Designing a minibinder against a bacterial 16S rRNA methyltransferase

The site on bacterial 16S rRNA (uracil(1498)-N(3))-methyltransferase posed a problem of mixed chemistry. Leucines, prolines and a tryptophan lay among charged and amide side chains, across a strand and neighbouring helices and loops. A binder had to cover the nonpolar surface without burying polar groups that lacked partners.

Target sequence: METLEEPPPPPLPVHLVLALPRPRMLARTLEHVTALGVKEITLLHTKRVEKSYWQSPELRPDKIHQHLLLGLEQARDTQLPIVTLSKGFRPFLEQQLPGLLSQRRGLLAHPGMPNACPRNINEPTLLLVGPEGGFINWEVEQLLAAGCEGMHLGPRILRVETAVTALLSRLF

Starting minibinder, 67 residues: MSSQIEKRIKEIKEALEKGENVEITLKADEDSAEFVFELHKNIDAFYSIKLTSDGIIKVSIRKHDKQ

Predicted complex (target, then binder):
Amino acid sequence: METLEEPPPPPLPVHLVLALPRPRMLARTLEHVTALGVKEITLLHTKRVEKSYWQSPELRPDKIHQHLLLGLEQARDTQLPIVTLSKGFRPFLEQQLPGLLSQRRGLLAHPGMPNACPRNINEPTLLLVGPEGGFINWEVEQLLAAGCEGMHLGPRILRVETAVTALLSRLF
Amino acid sequence: MSSQIEKRIKEIKEALEKGENVEITLKADEDSAEFVFELHKNIDAFYSIKLTSDGIIKVSIRKHDKQ
């Protein structure tokens, strides 16, 4: 009789929309969020994302795959995340965001928002995180108008990698 | 970039210019990864790239409404 095996950890109920960070931070962030149980990731162009980041070898599918696998191995998880590249903010806003919000609570992480990041939610969530310089005001306005709720992670300025992991840990 | 990759990119550009959406399914190997990388470097469009656990890369490409 074989021993009982532990099932992999359940996925987090979140689709992460992450403004494309610089290549080294992208690699670490993919590994970390995968280890935390994120299974749906969109990498998004926003105004303060450097266009050159889209030319990085880290965006090769095999490189992305390697970082996801490292995260799965660390967490003893078996389910590979789906990664989508969205190279334009306005096309994302018009053509992807409505579908993503139809079944998910949209949470926009941005400094200066009136409400703090909620805790221990258990519903399907769309989490949007901006680049190191943040979303510009116009982008924030569009995301809020589309139905996202703004939230902050306290008074400290955090690197994107740190902010994403802290948000995921607090939310779920 | 190989001449075969260049030919495929040209065909995709032409389809997008005609208003067609492009769907491509590839095996997850080194040549396909290079093709996908060269593709999004050379065509300014909206991309969805999905990696599945069974070793398949699925690419959807749509023209932006404007640049």

All structures and effects here came from a model that predicts and rates interfaces; none was measured. Each mutant was compared with the parent sequence, meaning the best design up to that point.

1. A33S/H40F was predicted to be strongly beneficial. Both positions lay in the binder's second helix. Ser33 stayed against target Asp62, as alanine had, and added a hydrogen bond to its backbone. Phe40 kept histidine's contact with target Leu85 and its backbone hydrogen bond to Lys87, but no longer packed against Trp54 or Lys87. Binder Glu30 gained a backbone hydrogen bond to target Arg60. Either the new hydroxyl or the less polar ring could have helped, and this mutant became the parent sequence.

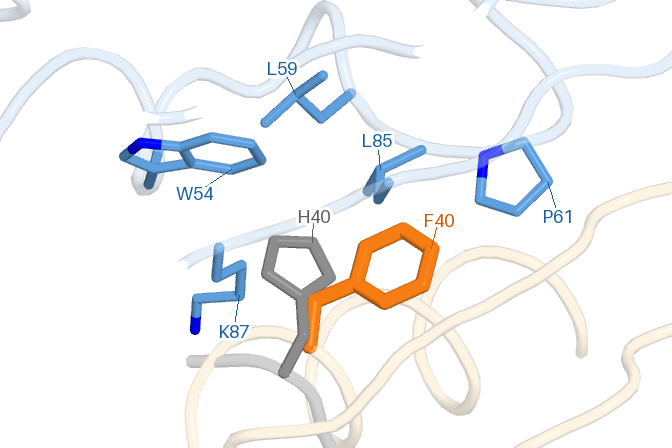
H40F, with the old side chain in gray, the new one in orange, and target Trp54, Leu59, Pro61, Leu85 and Lys87 in blue. Only one of the repeated predictions is pictured each time, with dashes for its possible hydrogen bonds; the discussion ignores those that don't recur across predictions.

2. F37Y/F40Y was predicted to be deleterious. The added hydroxyls on the second helix both reached the target backbone, Tyr37 at Gln55 and Tyr40 at Leu59. However, binder position 37 lost contact with target Pro57 and Leu59, and binder Asp44 lost its salt bridge to target Lys87. The new hydrogen bonds apparently did not repay those losses.

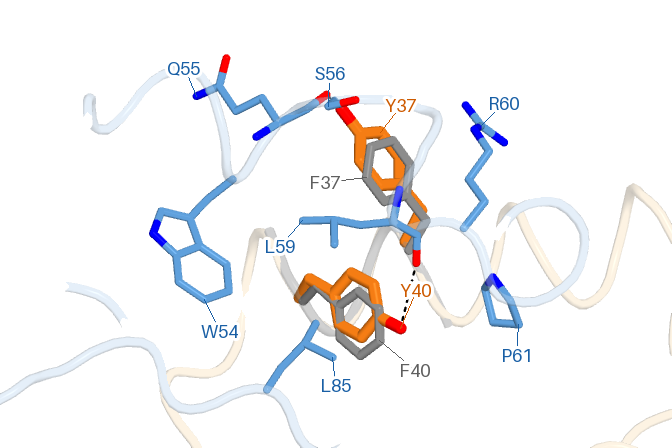
F37Y/F40Y beside target Gln55, Ser56, Leu59, Arg60 and Leu85.

3. For A28Y/I43R/R62K, the predicted effect was deleterious. In a binder loop where alanine had made no steady contact, Tyr28 hydrogen-bonded to target His65 and the Asp62 backbone. Arg43, in another loop, gained a backbone hydrogen bond to target Lys87, while Lys62 in the third strand remained peripheral. Binder Asp65 lost its packing and backbone hydrogen bond with target Gln95, but the contacts did not clearly explain the decline.

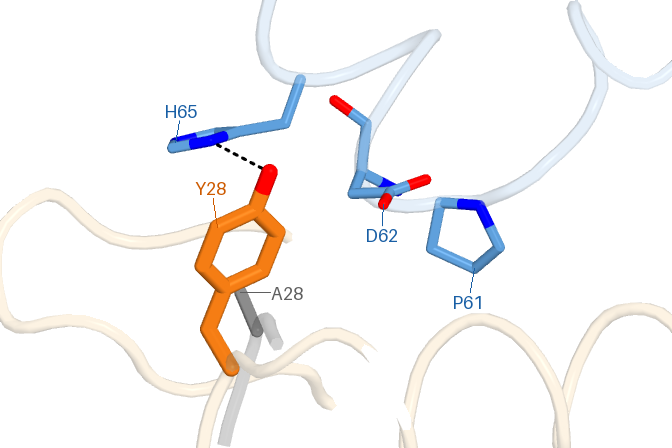
A28Y near target Pro61, Asp62 and His65.

4. K41I/I49R was predicted to be strongly deleterious. Ile41 in the second helix touched target Gln55 as lysine had. In the second strand, Ile49 had paired backbone to backbone with target Val83 and rested on Leu85. Arg49 paired with target Leu85 instead, reaching Pro61 and the Leu59 backbone. Placing a charge among these nonpolar residues was a plausible cost, as was losing the salt bridge from binder Asp44.

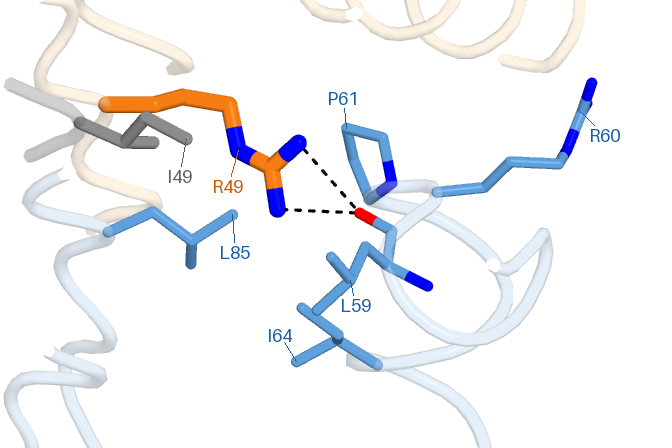
I49R among target Leu59, Pro61, Ile64 and Leu85, with the old binder laid onto the new pose.

5. A strongly deleterious effect was predicted for S33A/D44E/I57V. Restoring Ala33 removed the hydrogen bond to the target Asp62 backbone. In a binder loop, Glu44 kept aspartate's charge but only grazed target Lys87, so the salt bridge was lost. Val57 in the third strand still met target Pro61. The missing polar contacts seemed the likelier causes, though neither was tested alone.

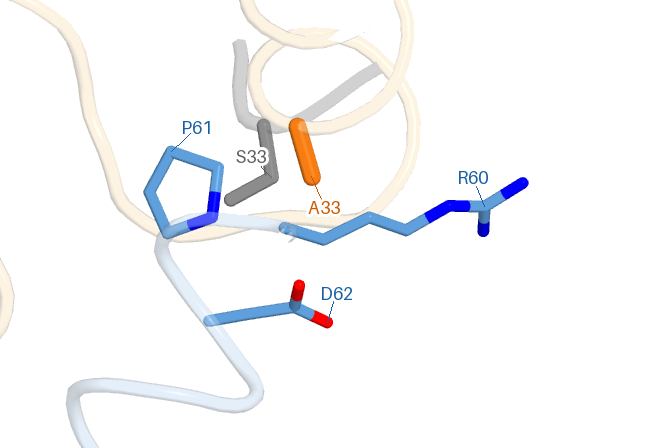
S33A facing target Arg60, Pro61 and Asp62.

6. S33V/Y47V was deleterious in the prediction. Val33 lay against target Pro61 and Asp62 but had no hydroxyl to replace serine's hydrogen bond. Val47 in the second strand preserved tyrosine's backbone pairing with target Leu85. This pointed tentatively to position 33, although binder Glu30 and Asp44 also lost their bonds to target Arg60 and Lys87.

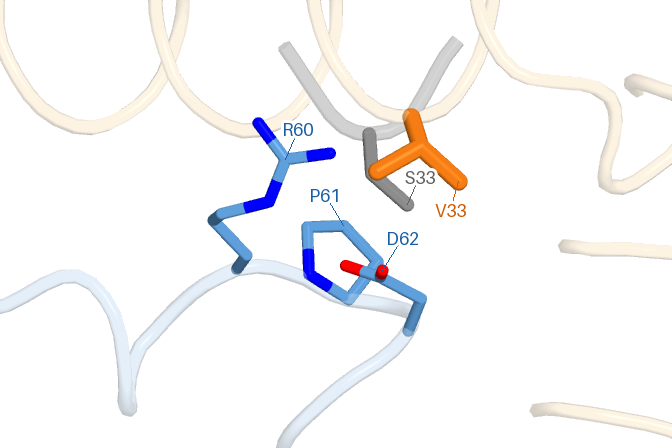
S33V next to target Arg60, Pro61 and Asp62.

7. F37K/K50Y/L51F was predicted to be neutral. Phe37 had covered target Gln55, Ser56, Pro57, Leu59 and Arg60, whereas Lys37 found no lasting partner. In the second strand, Tyr50 stayed on target Ile82. Leu51 had met only target His65, but Phe51 also reached Pro61, Ile64, Leu68, Leu80 and Val83. Nonpolar burial gained by the strand may have offset that lost by the helix. The parent sequence was retained.

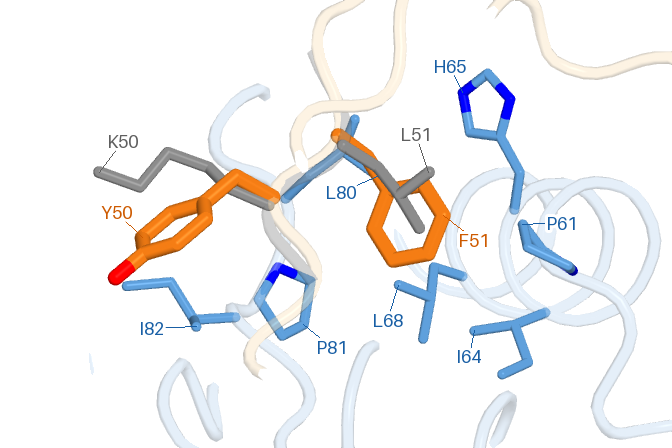
K50Y/L51F with target Pro61, Ile64, His65, Leu68, Leu80 and Ile82.

8. The S33Y/F46N/K50L mutant was predicted to be strongly deleterious. Phe46, in the second strand, had nestled against target Ser86, Pro91, Phe92, Gln95 and Gln96, a surface that the small, polar Asn46 hardly reached. Tyr33 touched target Pro61 and Asp62 without serine's hydrogen bond, and Leu50 remained on Ile82. Removing the ring at 46 caused the most extensive loss of packing and probably contributed to the decline.

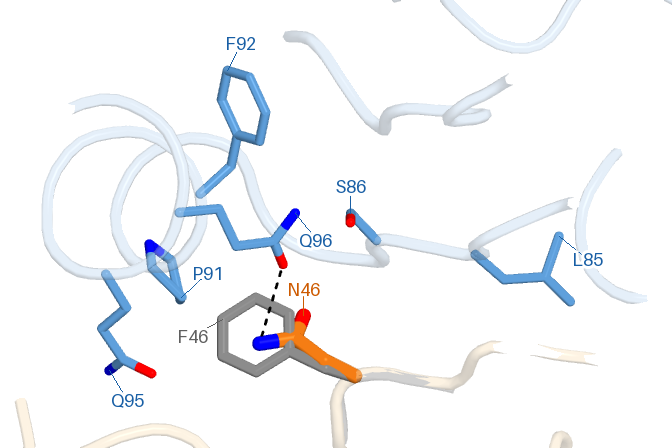
F46N opposite target Ser86, Pro91, Phe92, Gln95 and Gln96.

9. S33Y/F37D/S53L had a neutral predicted effect. Tyr33 again gave up the hydrogen bond to target Asp62, and Asp37 kept only Arg60 among phenylalanine's target neighbours. In return, Leu53 in a binder loop settled against target Thr78 and Leu80, where serine had only brushed Leu80, and binder Glu30 formed a salt bridge with target Arg60. Gains and losses appeared to cancel, and the substitutions were not kept.

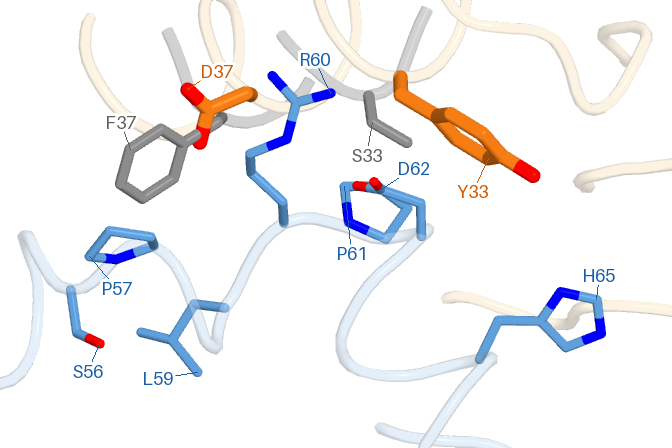
S33Y/F37D alongside target Pro57, Leu59, Arg60, Pro61 and Asp62.

10. F40Y/I57V/R62L was predicted to be beneficial. Tyr40 kept phenylalanine's contacts and added packing on target Leu59 and a hydrogen bond to its backbone. Val57 stayed on target Pro61, and Leu62, like arginine, only skimmed Gln95 and Gln96. Binder Ser33, Ser48 and Lys63 gained hydrogen bonds to target Asp62, Thr84 and Gln95, respectively. Since F40Y and I57V had each appeared in a deleterious mutant, neither could be credited alone. All three substitutions entered the parent sequence.

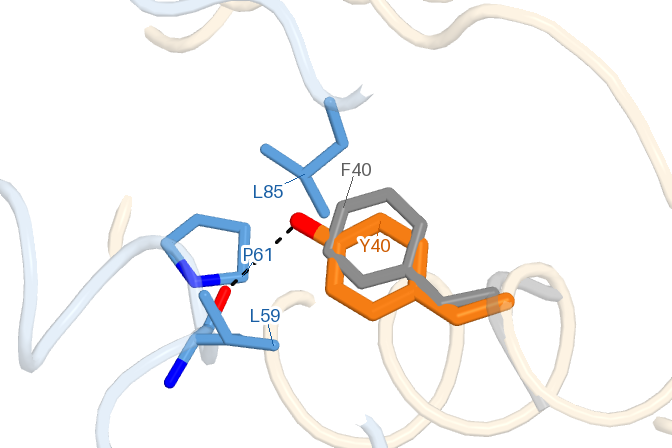
F40Y with target Leu59, Pro61 and Leu85.

11. For F46V/Y47H/T52L, the prediction was strongly deleterious. All three substitutions lay in the second strand. Val46 lost the target surface around Pro91 and Phe92, His47 lost the backbone pairing with target Leu85, and Leu52 lost threonine's backbone hydrogen bond to target His65. The strand seemed to loosen along its length, suggesting that side chains can determine whether backbone bonds form.

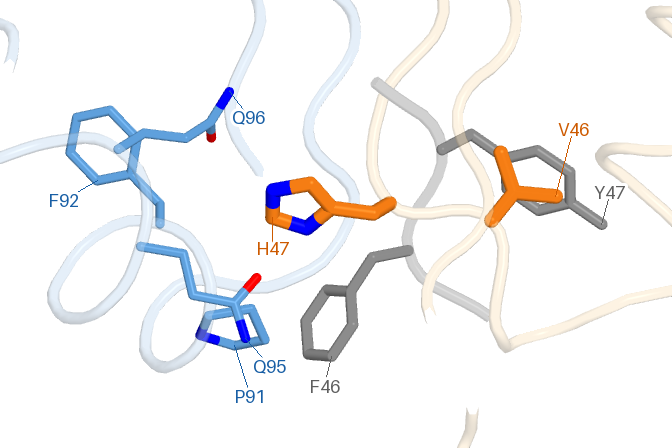
F46V/Y47H and target Pro91, Phe92, Gln95 and Gln96, with the old binder superimposed on the new pose.

12. S33Q/T52R/Q67H was predicted to be deleterious. Gln33 still bonded to the target Asp62 backbone but lacked serine's additional hydrogen bond to that residue. Arg52 gave up the backbone hydrogen bond to target His65. At the binder's C terminus, His67 kept a hydrogen bond to target Glu94 but left Arg90. Several modest losses may have added up.

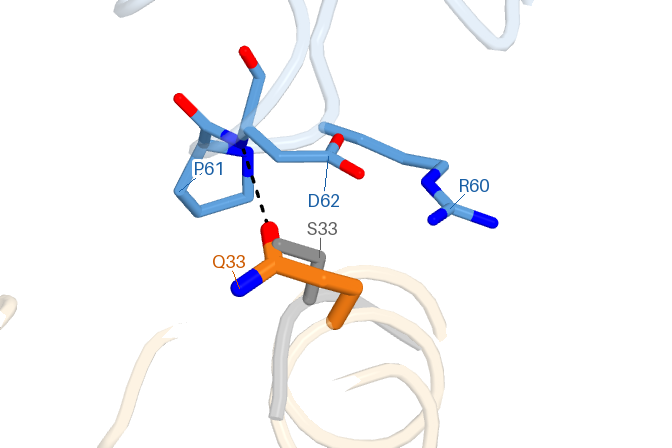
S33Q beside target Arg60, Pro61 and Asp62.

13. Y47N/D65N/Q67R came out as strongly deleterious in the prediction. Asn47 lost both backbone pairing and packing with target Leu85, perhaps because asparagine favors strand geometry less than tyrosine does. In the binder's tail, Asn65 lost aspartate's backbone hydrogen bond to target Gln95, and Arg67 let go of target Arg90 and Glu94. The effects on strand and tail could not be separated.

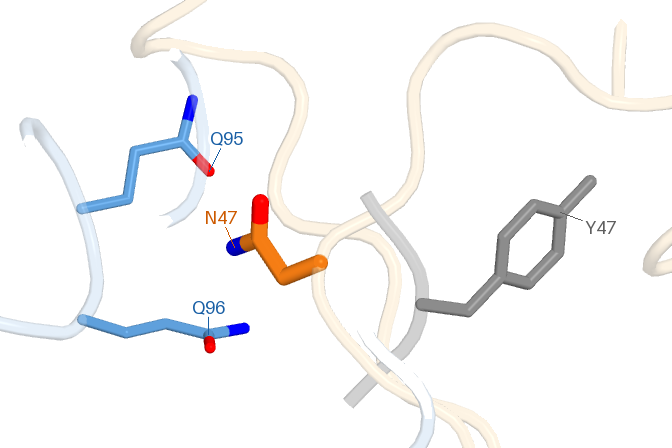
Y47N and target Gln95 and Gln96, with the old binder overlaid on the new pose.

14. K41S/F46L/G55Q was predicted to be strongly deleterious. Binder positions 41, in the second helix, and 55, in the third strand, had little target contact before or after. Leu46, although hydrophobic, merely grazed target Ser86 and left the Pro91 and Phe92 surface. That patch seemed to need a broad aromatic ring, though replacing glycine might also have strained the binder's fold.

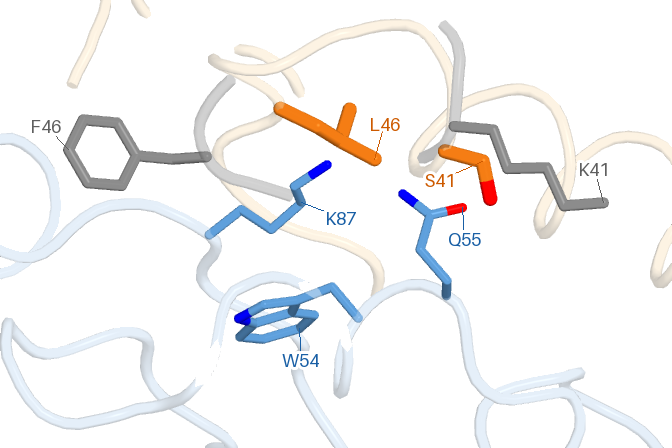
K41S/F46L and target Trp54, Gln55 and Lys87, with the old binder laid onto the new pose.

15. A beneficial effect was predicted for F37H/Y40F/L51I. The pose shifted: Ile51 left target His65 for Pro61 and paired with the Val83 backbone, while binder Tyr47 now paired with target Lys87. Phe40 gave up tyrosine's bond to target Leu59 and lay against Trp54, Leu85 and Lys87. His37 covered less than phenylalanine had, keeping target Pro57 and Arg60. The realigned strand pairing, perhaps helped by β-branched isoleucine, may have outweighed the lost polar contacts. This mutant became the parent sequence.

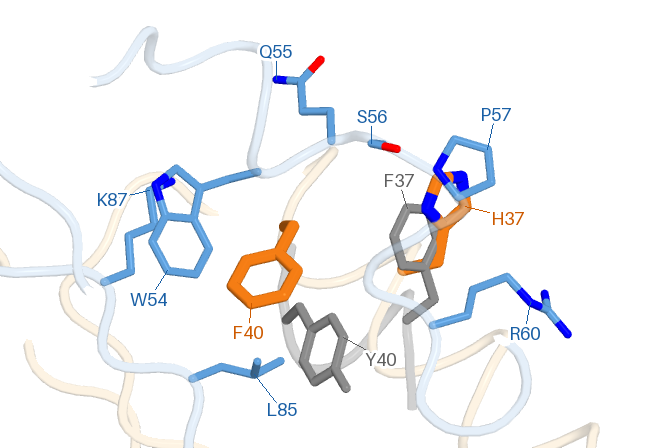
F37H/Y40F among target Trp54, Pro57, Arg60, Leu85 and Lys87.

16. A28F/Y47I was predicted to be neutral. Phe28 brought a previously unengaged loop position onto target Pro61, Asp62 and His65, while binder Val57 lost contact with that proline. Ile47 dropped tyrosine's packing on target Lys87 but held the backbone pairing, consistent with isoleucine's preference for strands. The exchange gave no evident advantage, and the parent sequence stood.

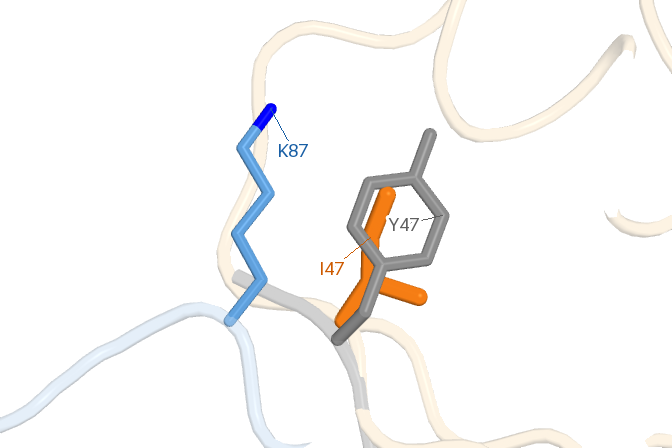
Y47I next to target Lys87.

17. The predicted effect of E30W/Y47S/I51M was strongly deleterious. The pose shifted, with Ser47 pairing to target Leu85 instead of Lys87 and binder Ile49 losing its own pairing with Leu85. Met51 left target Pro61 and the Val83 backbone for Ile64 and His65. Trp30, in the second helix, gained packing and a backbone hydrogen bond at target Arg60, which apparently could not make up for the disrupted strand.

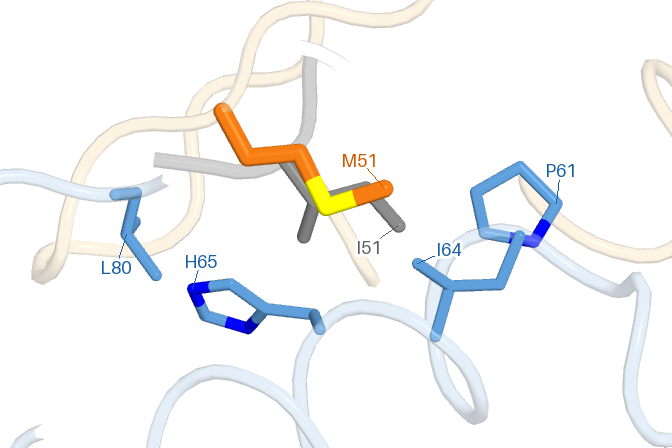
I51M and target Pro61, Ile64, His65 and Leu80, with the old binder superimposed on the new pose.

The best design was mutant 15, which carried A33S/F37H/H40F/L51I/I57V/R62L relative to the start. It was predicted to be far better than the starting design, and its interface was modelled with confidence.

Final sequence: MSSQIEKRIKEIKEALEKGENVEITLKADEDSSEFVHELFKNIDAFYSIKITSDGIVKVSILKHDKQ

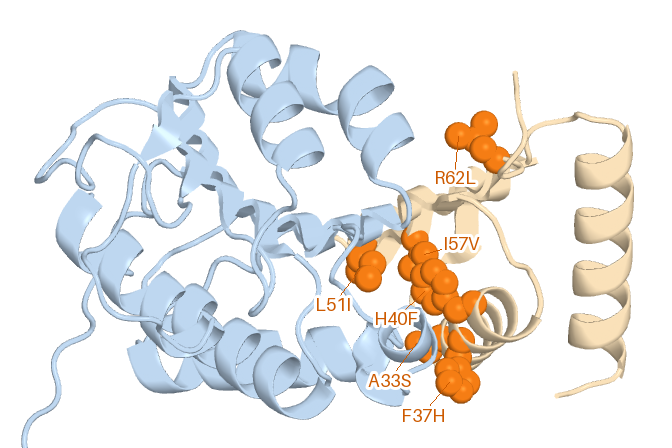
The whole final complex, with the target in pale blue, the binder in pale orange and side chains that differ from the start as orange spheres.

Because substitutions always came in groups, the preferences at single positions remained inferences. Overall, the predictions favored a binder strand paired with the target's strand, with binder Tyr47, Ile49 and Ile51 bonded to the backbones of target Lys87, Leu85 and Val83. Tyrosine or isoleucine suited position 47, and isoleucine suited 49 and 51. Phenylalanine was favored at 46, against target Pro91, and every mutant that replaced it was strongly deleterious.

On the binder's helix, the predictions favored a small hydrogen-bond donor, serine, at 33 for the target Asp62 backbone, and phenylalanine or tyrosine at 40 over target Leu85. Position 37 was more permissive, ending as histidine and tolerating charges in mutants that gained packing elsewhere. Binder Val36, Ile51 and Val57 gave target Pro61 a compact aliphatic cover.

The predictions argued against smaller, nonaromatic residues at binder position 46, histidine, asparagine or serine at 47, arginine at 49 and methionine at 51. New contacts at the rim, such as those from aromatic rings at 28 or 30, brought no net gain in the mutants that carried them, so keeping the strand paired and its neighbouring rings packed appeared to matter more.